The target is a PilZ domain-containing protein from Methylobacteriaceae.

Target sequence: MSSHAGFPIDTPPTPGEVGLIAVDEHTSIGCWVHDISAQDVEIVVPDASLVPDVFMLTSSAKESIKVCRTLWRTDEMIGARQL

Starting antibody Fv, with each chain numbered sequentially: VH: QVQLPESGPRLVKPSETLSLTCSVSGESISNRWLIWTWIRQHPGKGLEWIGNIIYNGQTKYSPSLKTRLTISIDTSKNQFYLRLNSATAADTAVYYCARARAILIRGFLYPDGMDVWGQGTTVTVSS VL: DIVMTQSPLSLPVTPGEPASISCRSSQSPEDEIYEKLLDWYLQKPGQSPQLLIYLASNRASGVPDRFSGSGSGTYFTLKISRVEAEDVGVYYCMQEAEVPLTFGQGTKVEIK

Computed backbone of the complex, before any changes:
Amino acid sequence: MSSHAGFPIDTPPTPGEVGLIAVDEHTSIGCWVHDISAQDVEIVVPDASLVPDVFMLTSSAKESIKVCRTLWRTDEMIGARQL
Amino acid sequence: QVQLPESGPRLVKPSETLSLTCSVSGESISNRWLIWTWIRQHPGKGLEWIGNIIYNGQTKYSPSLKTRLTISIDTSKNQFYLRLNSATAADTAVYYCARARAILIRGFLYPDGMDVWGQGTTVTVSS
Amino acid sequence: DIVMTQSPLSLPVTPGEPASISCRSSQSPEDEIYEKLLDWYLQKPGQSPQLLIYLASNRASGVPDRFSGSGSGTYFTLKISRVEAEDVGVYYCMQEAEVPLTFGQGTKVEIK
């Protein structure tokens, strides 16, 4: 893309809290979690393609497990709704 | 509720600078997941993108306006601004500010839909 | 520049019937992830535009489920399953992948 619309970043944005996505019984993916509304979150991950459409998310501050459904994803980000 | 009222002079003389302010309430303009936008609409015409700015002052400008255009941000006042130098009658339009969410793709923050818009302000460039 | 071409430009509708608007881009981005940076907006008479669809197919908050978006590559469609009187106005598609960001010319939807 010769004139892309994106803004470069030097480091990933960290607007929310640290979280974990359970991928399988042996693997979890670290992420950053940004609350958009009471039920919607935006999640930054290194590789969003590794995250299933429905996933379990924990955050360090809440110490609880949330089940989320993916609404959209990019390479490094997932928009999801808590069930 | 997030609101984005536009303000500034409604009448601008040719060759002078068109200057507008978008005052953001209900949300911090420093939010790193948001992109702040100027759009205009000429009388009886469609929408035209002017430019985008993020919290740290980085901008993307419409190439057709770039040589006359400055968009800036003041996080302490929770405002962002449009300046368009050397105004002509062709700059007569309704001007909107808007908020877009950002999506991170391969280390770049892209706009992802303008989900909040100001009410618009009409600027007329005339003698 | 990516030119966004909408069809039709004028769409008279009868309430209760479906409506469909298409949007074609003059070129597609290198990677298919970027082609989905496409929005749909409605500008009702006398109002600011409002977001209906983002990322080609996701409904914005508060948008009724009679609105749906689809498409990929260079061809995108907005569908209204059952048009209501409040749906009148001008519909715009917009691409956000490349500078300048560009809108379609608009499709005026009105009750016939």

Every structure here is predicted, and every verdict on binding comes from scoring those models, not from measurement.

## Round 1: Both CDR3 loops

Heavy Y110H + light V99A lowers predicted affinity. In the starting design, heavy Y110 hydrogen-bonds to target H4 and lies against H4, A5 and G6, while light V99 pairs backbones with target S3 and touches S3 and A5. Shrinking both side chains may loosen the hold on this N-terminal loop, but the variant cannot be placed reliably. The starting design remains the incumbent.

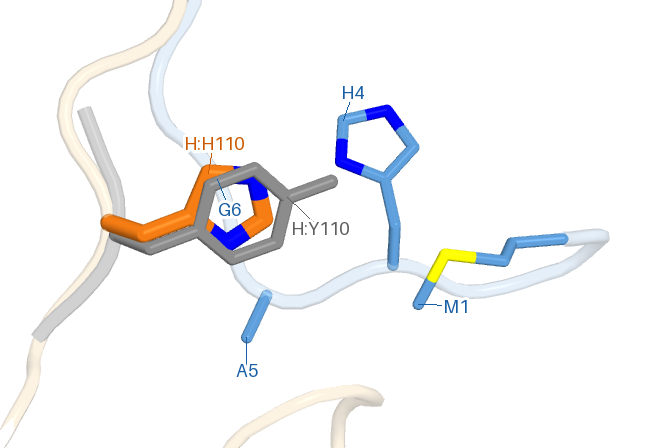
Heavy Y110H, overlaid on the earlier pose near target M1, H4, A5 and G6, with the old side chain gray, the new one orange and target residues blue. In every panel, a dashed line is a polar contact in that particular model; the text counts only contacts that most of the models share.

## Round 2: Heavy 33, 104 and 108

Heavy W33N + L104Y + F108Y leaves predicted affinity about level and is not kept. Heavy N33 gives up the tryptophan's packing on target H34, V44 and M77. Heavy Y104 trades a backbone hydrogen bond to target T74 for one to the I9 backbone and reaches P13 and M77, while heavy Y108 keeps its neighbors. The pose shifts, and gains may be offsetting losses.

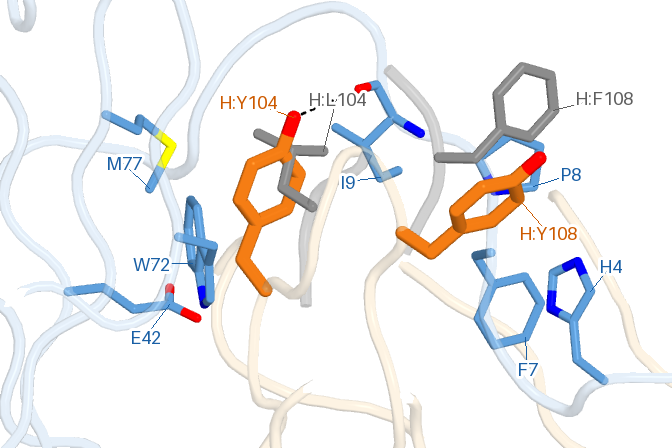
Heavy L104Y + F108Y with target H4, F7, P8, I9, E42, W72 and M77.

## Round 3: CDR-H2

The score barely separates heavy I54M + K60N from the incumbent, which stays. Both positions still rest on target F7. Heavy K60 hydrogen-bonds to the backbone of target H4 and G6, whereas the shorter asparagine bonds to that of A5. Exposed backbone apparently offers a polar side chain alternative partners here.

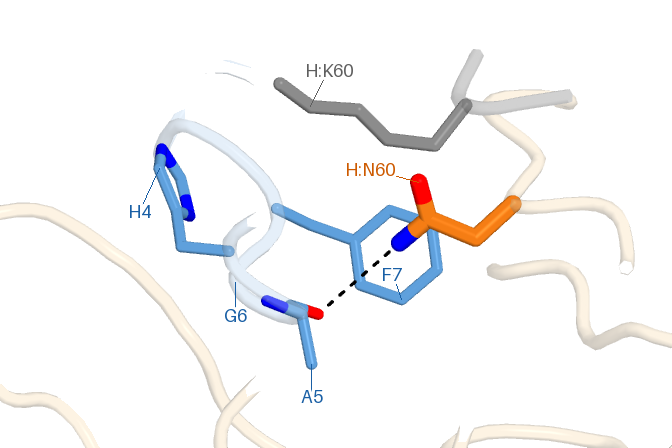
Heavy K60N beside target H4, A5, G6 and F7.

## Round 4: Heavy 35 and light 34

With heavy I35T + light Y34W, expected binding is essentially unchanged, and the incumbent stands. Threonine, branched like isoleucine, preserves the contact with target F7. Light W34 reaches target H4, where the tyrosine had no stable partner, but the added contact brings no evident net benefit.

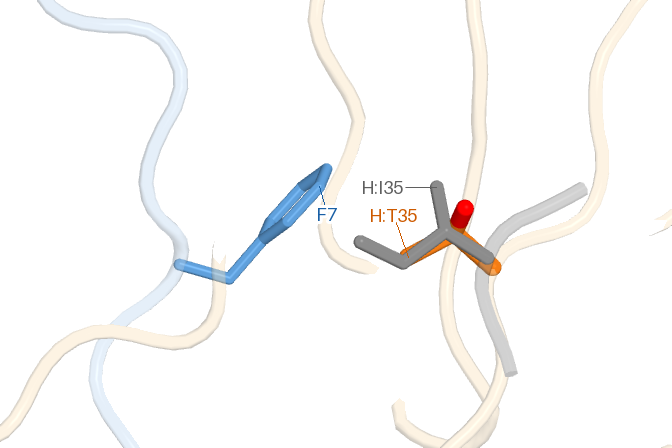
Heavy I35T next to target F7.

## Round 5: Heavy 33 and 60, light 97

Heavy W33F + K60Q + light A97T is predicted to impair binding and is dropped. The substitutions alter the ring on target H34, V44 and M77, the lysine bonded to the H4 and G6 backbone, and the alanine whose backbone pairs with target A5. No dependable pose emerges to show which matters. Asparagine was tolerated at both heavy positions in other combinations, so neither original residue looks indispensable.

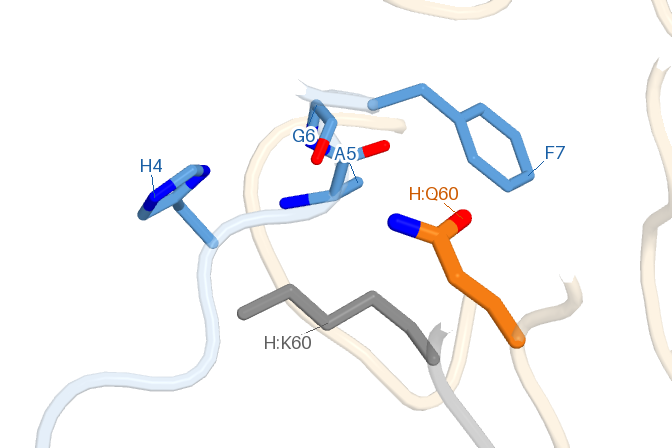
Heavy K60Q with target H4, A5, G6 and F7.

## Round 6: CDR-H2 and heavy 109

Predicted affinity hardly moves with heavy N52G + T59N + L109K, so the incumbent is retained. Heavy G52 largely loses target F7, and position 59 only grazes it either way. Heavy K109 keeps the backbone pairing with F7 but exchanges packing on target I9 for a salt bridge to D10. In the shifted pose heavy R32 also pairs with D10, perhaps compensating for lost packing on target W72 and T74.

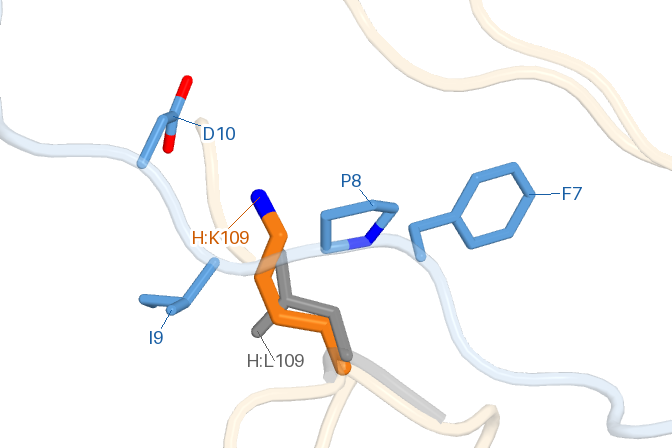
Heavy L109K near target F7, P8, I9 and D10, with the old binder overlaid on the new pose.

## Round 7: CDR-H3 and CDR-L2

Heavy L104F + F108Y + light N58V is expected to be a much stronger binder and becomes the incumbent. Where leucine packed only against target I9, heavy F104 spreads across I9, T11, P12, P13 and M77, keeping its backbone bond to T74. Heavy Y108 retains its contacts, and light 58 moves from target W72 to the aliphatic L71. A flat ring suits the largely nonpolar, proline-rich patch, making heavy F104 a plausible contributor, although no variant isolates it.

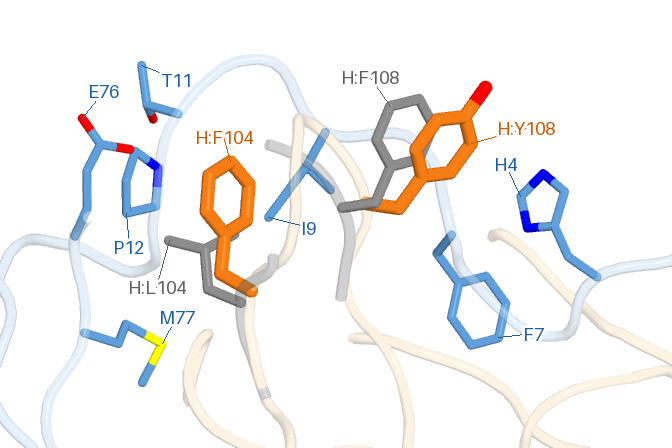
Heavy L104F + F108Y among target H4, F7, I9, T11, P12, E76 and M77.

## Round 8: Heavy 33 and 101

Predicted affinity falls sharply with heavy W33E + R101F, which is discarded. Heavy W33 now covers a broad surface including target P13, H34, V44 and M77. Glutamate keeps only P13 and H34 and brings negative charge near target E42. Heavy F101 still touches target I36 but forfeits arginine's salt bridge to E42, which heavy D112 now also approaches. Lost packing and charge repulsion probably compound each other.

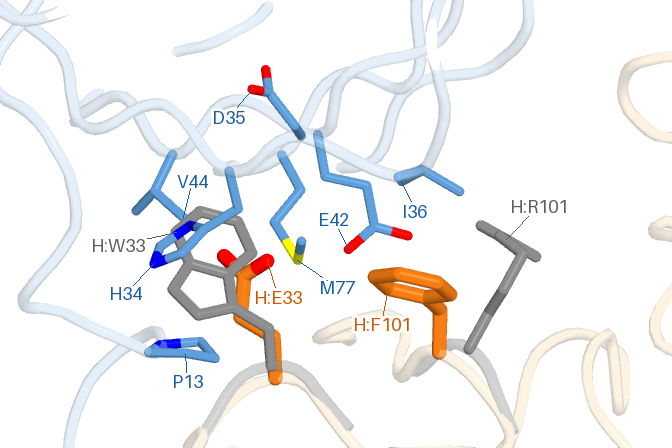
Heavy W33E + R101F with target P13, H34, D35, I36, E42, V44 and M77.

## Round 9: Heavy 53 and 112

Heavy I53K + D112R is superior by the score and takes over as incumbent. Position 53 only brushes target F7 before and after. Heavy D112 had no persistent contact, whereas arginine forms a salt bridge with target E42, and light Y54 gains a hydrogen bond to target W72. Charge matching is the likeliest explanation, in keeping with round 8.

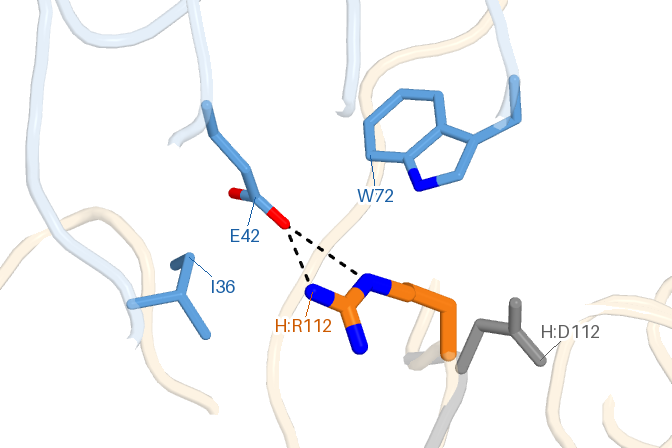
Heavy D112R near target I36, E42 and W72.

## Round 10: Heavy 60 and 112

A much weaker binder is expected from heavy K60W + R112H, and the incumbent holds. Tryptophan puts a bulky ring where lysine bonded to the backbone of target H4 and G6. Histidine, shorter and mostly neutral, is a poor replacement for arginine opposite target E42. Either could be responsible, since the variant's placement is too uncertain to read.

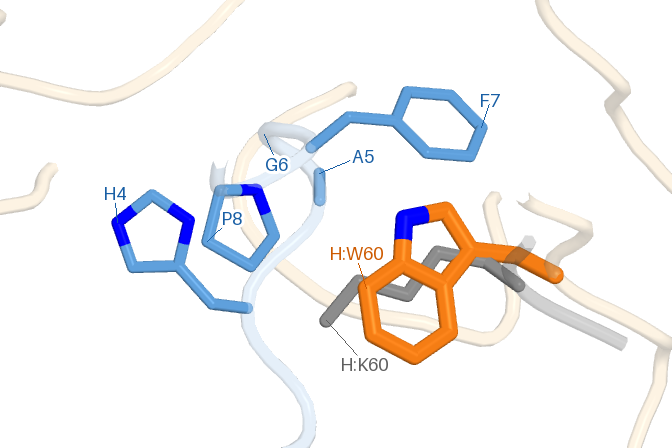
Heavy K60W beside target H4, A5, G6, F7 and P8.

## Round 11: Heavy 103 and 108

Heavy I103T + Y108Q ranks as inferior by the score and is set aside. Heavy T103 still meets target W72 and T74, though with less nonpolar surface. Heavy Q108 keeps target G6, F7 and P8 but loses H4. Since both phenylalanine and tyrosine span that whole stretch, the missing ring may account for part of the decline.

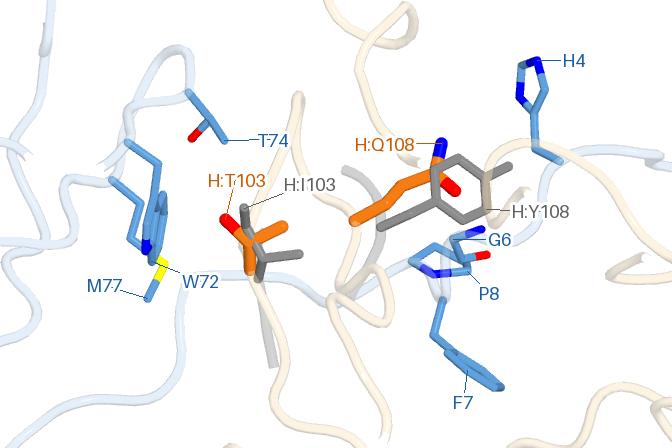
Heavy I103T + Y108Q with target H4, G6, F7, P8, W72, T74 and M77.

## Round 12: Heavy 53 and 109, light 34

Heavy K53S + L109W + light Y34W is predicted to impair binding severely and is not adopted. Heavy W109 touches target F7, I9 and M77 but loses leucine's backbone pairing with F7, and heavy Y108 also comes off F7. Light 34 loses the contact its tyrosine now makes with target H4, while heavy 53 had little to lose. The large indole may distort CDR-H3 where it runs alongside the target backbone.

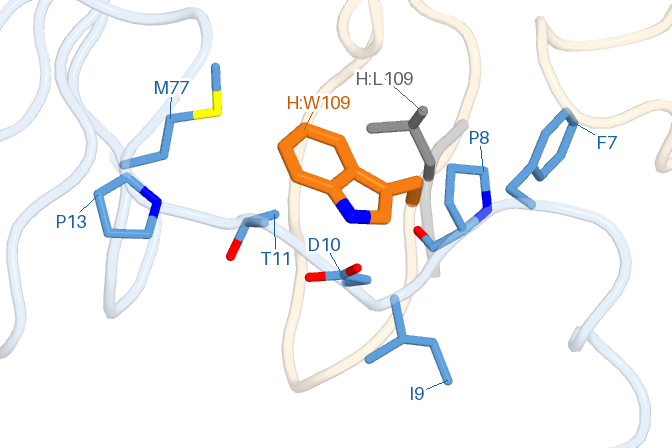
Heavy L109W among target F7, P8, I9, D10, T11, P13 and M77.

## Round 13: Heavy 32 and 114, light 101

Predicted affinity is higher for heavy R32G + M114I + light L101Y, the new incumbent. Light Y101 packs against target A5 and hydrogen-bonds to its backbone, where leucine scarcely reached, though light A97 and V99 lose their own contacts with A5. Heavy G32 largely releases target P13, while neighboring heavy W33 gains hydrogen bonds to target H34 and the T14 backbone. Heavy 114 stays off the interface. Both tyrosine's reach and glycine's flexibility could contribute.

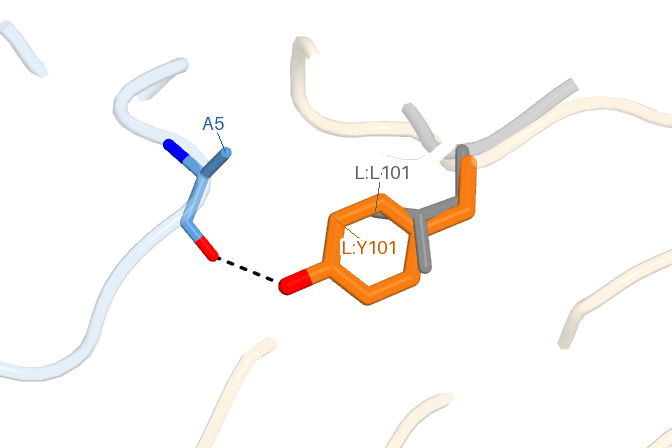
Light L101Y next to target A5.

## Round 14: Heavy 54, light 54 and 61

Heavy I54L + light Y54W + S61A gives far lower predicted affinity, leaving the incumbent in place. Heavy L54 still sits on target F7. Light W54, a framework position, keeps packing against target W72 but loses tyrosine's hydrogen bond to it, and light A61 loses serine's bond to target S37. Removing these hydroxyls plausibly costs more than the larger ring returns.

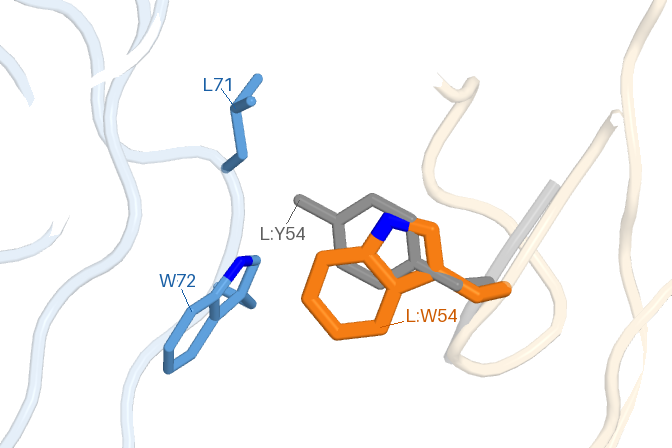
Light Y54W beside target L71 and W72.

## Round 15: Heavy 55, 105 and 109

Heavy Y55S + I105R + L109Y is markedly inferior by the score and is not carried forward. Heavy S55 abandons target P13, while heavy R105 still contacts target T74. Heavy Y109 retains leucine's contacts, including the backbone pairing with target F7, so the contacts there do not explain the drop. Heavy W33 loses its bonds to target T14 and H34, bonding to the P13 backbone instead, which suggests a disturbance around that proline.

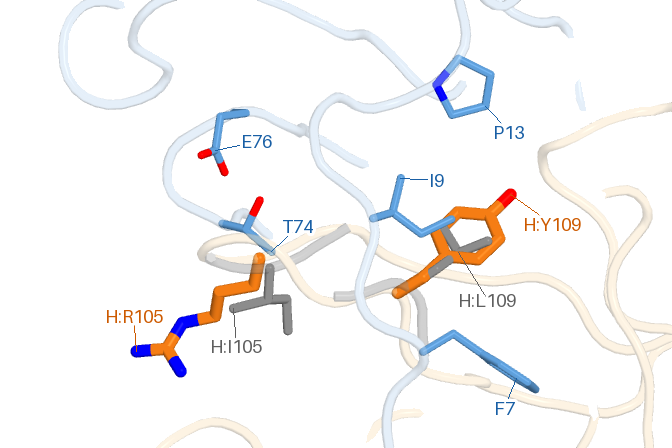
Heavy I105R + L109Y with target F7, I9, P13, T74 and E76.

## What the predictions favor

The best design comes from round 13 and carries heavy R32G + I53K + L104F + F108Y + D112R + M114I and light N58V + L101Y. Its modelled interface is confident, and its predicted affinity is far above the start's.

Final sequence: VH: QVQLPESGPRLVKPSETLSLTCSVSGESISNGWLIWTWIRQHPGKGLEWIGNKIYNGQTKYSPSLKTRLTISIDTSKNQFYLRLNSATAADTAVYYCARARAIFIRGYLYPRGIDVWGQGTTVTVSS VL: DIVMTQSPLSLPVTPGEPASISCRSSQSPEDEIYEKLLDWYLQKPGQSPQLLIYLASVRASGVPDRFSGSGSGTYFTLKISRVEAEDVGVYYCMQEAEVPYTFGQGTKVEIK

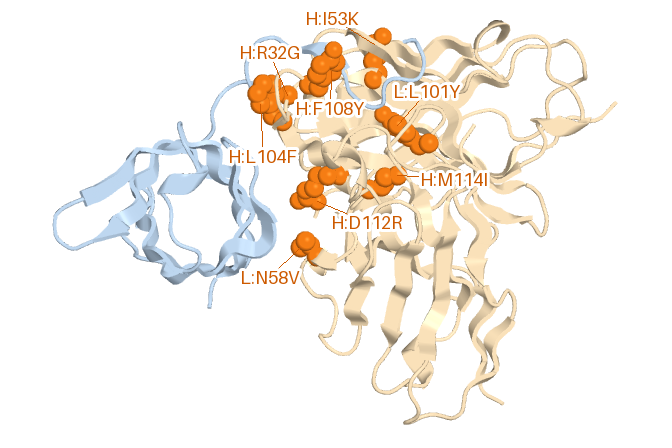
The final complex, with the target pale blue, the binder pale orange and side chains that differ from the start as orange spheres.

The predictions favor a binder that follows the target's N-terminal backbone and surrounds F7. Light V99 and heavy G107 and L109 pair with that backbone, heavy K60 and light Y101 add side-chain hydrogen bonds, and aromatics at heavy 108 and 110 lie along it. Heavy 35, 52 and 54 flank target F7 and tolerate some variation.

Elsewhere, the models prefer rings over the target's I9 to P13 stretch and H34, V44 and M77 patch, supplied by heavy F104, Y55 and W33. They favor positive charge opposite target E42, finally provided by heavy R112. Around target L71 and W72, they favor nonpolar side chains at heavy 103 and light 58, with hydroxyls at light 54 and 61 bonding to target W72 and S37.

The predictions argue against acidic residues near target E42, bulky aromatics at heavy 60 or 109, and removing those rings or hydroxyls. Because every round combines substitutions, each single-position preference remains an inference.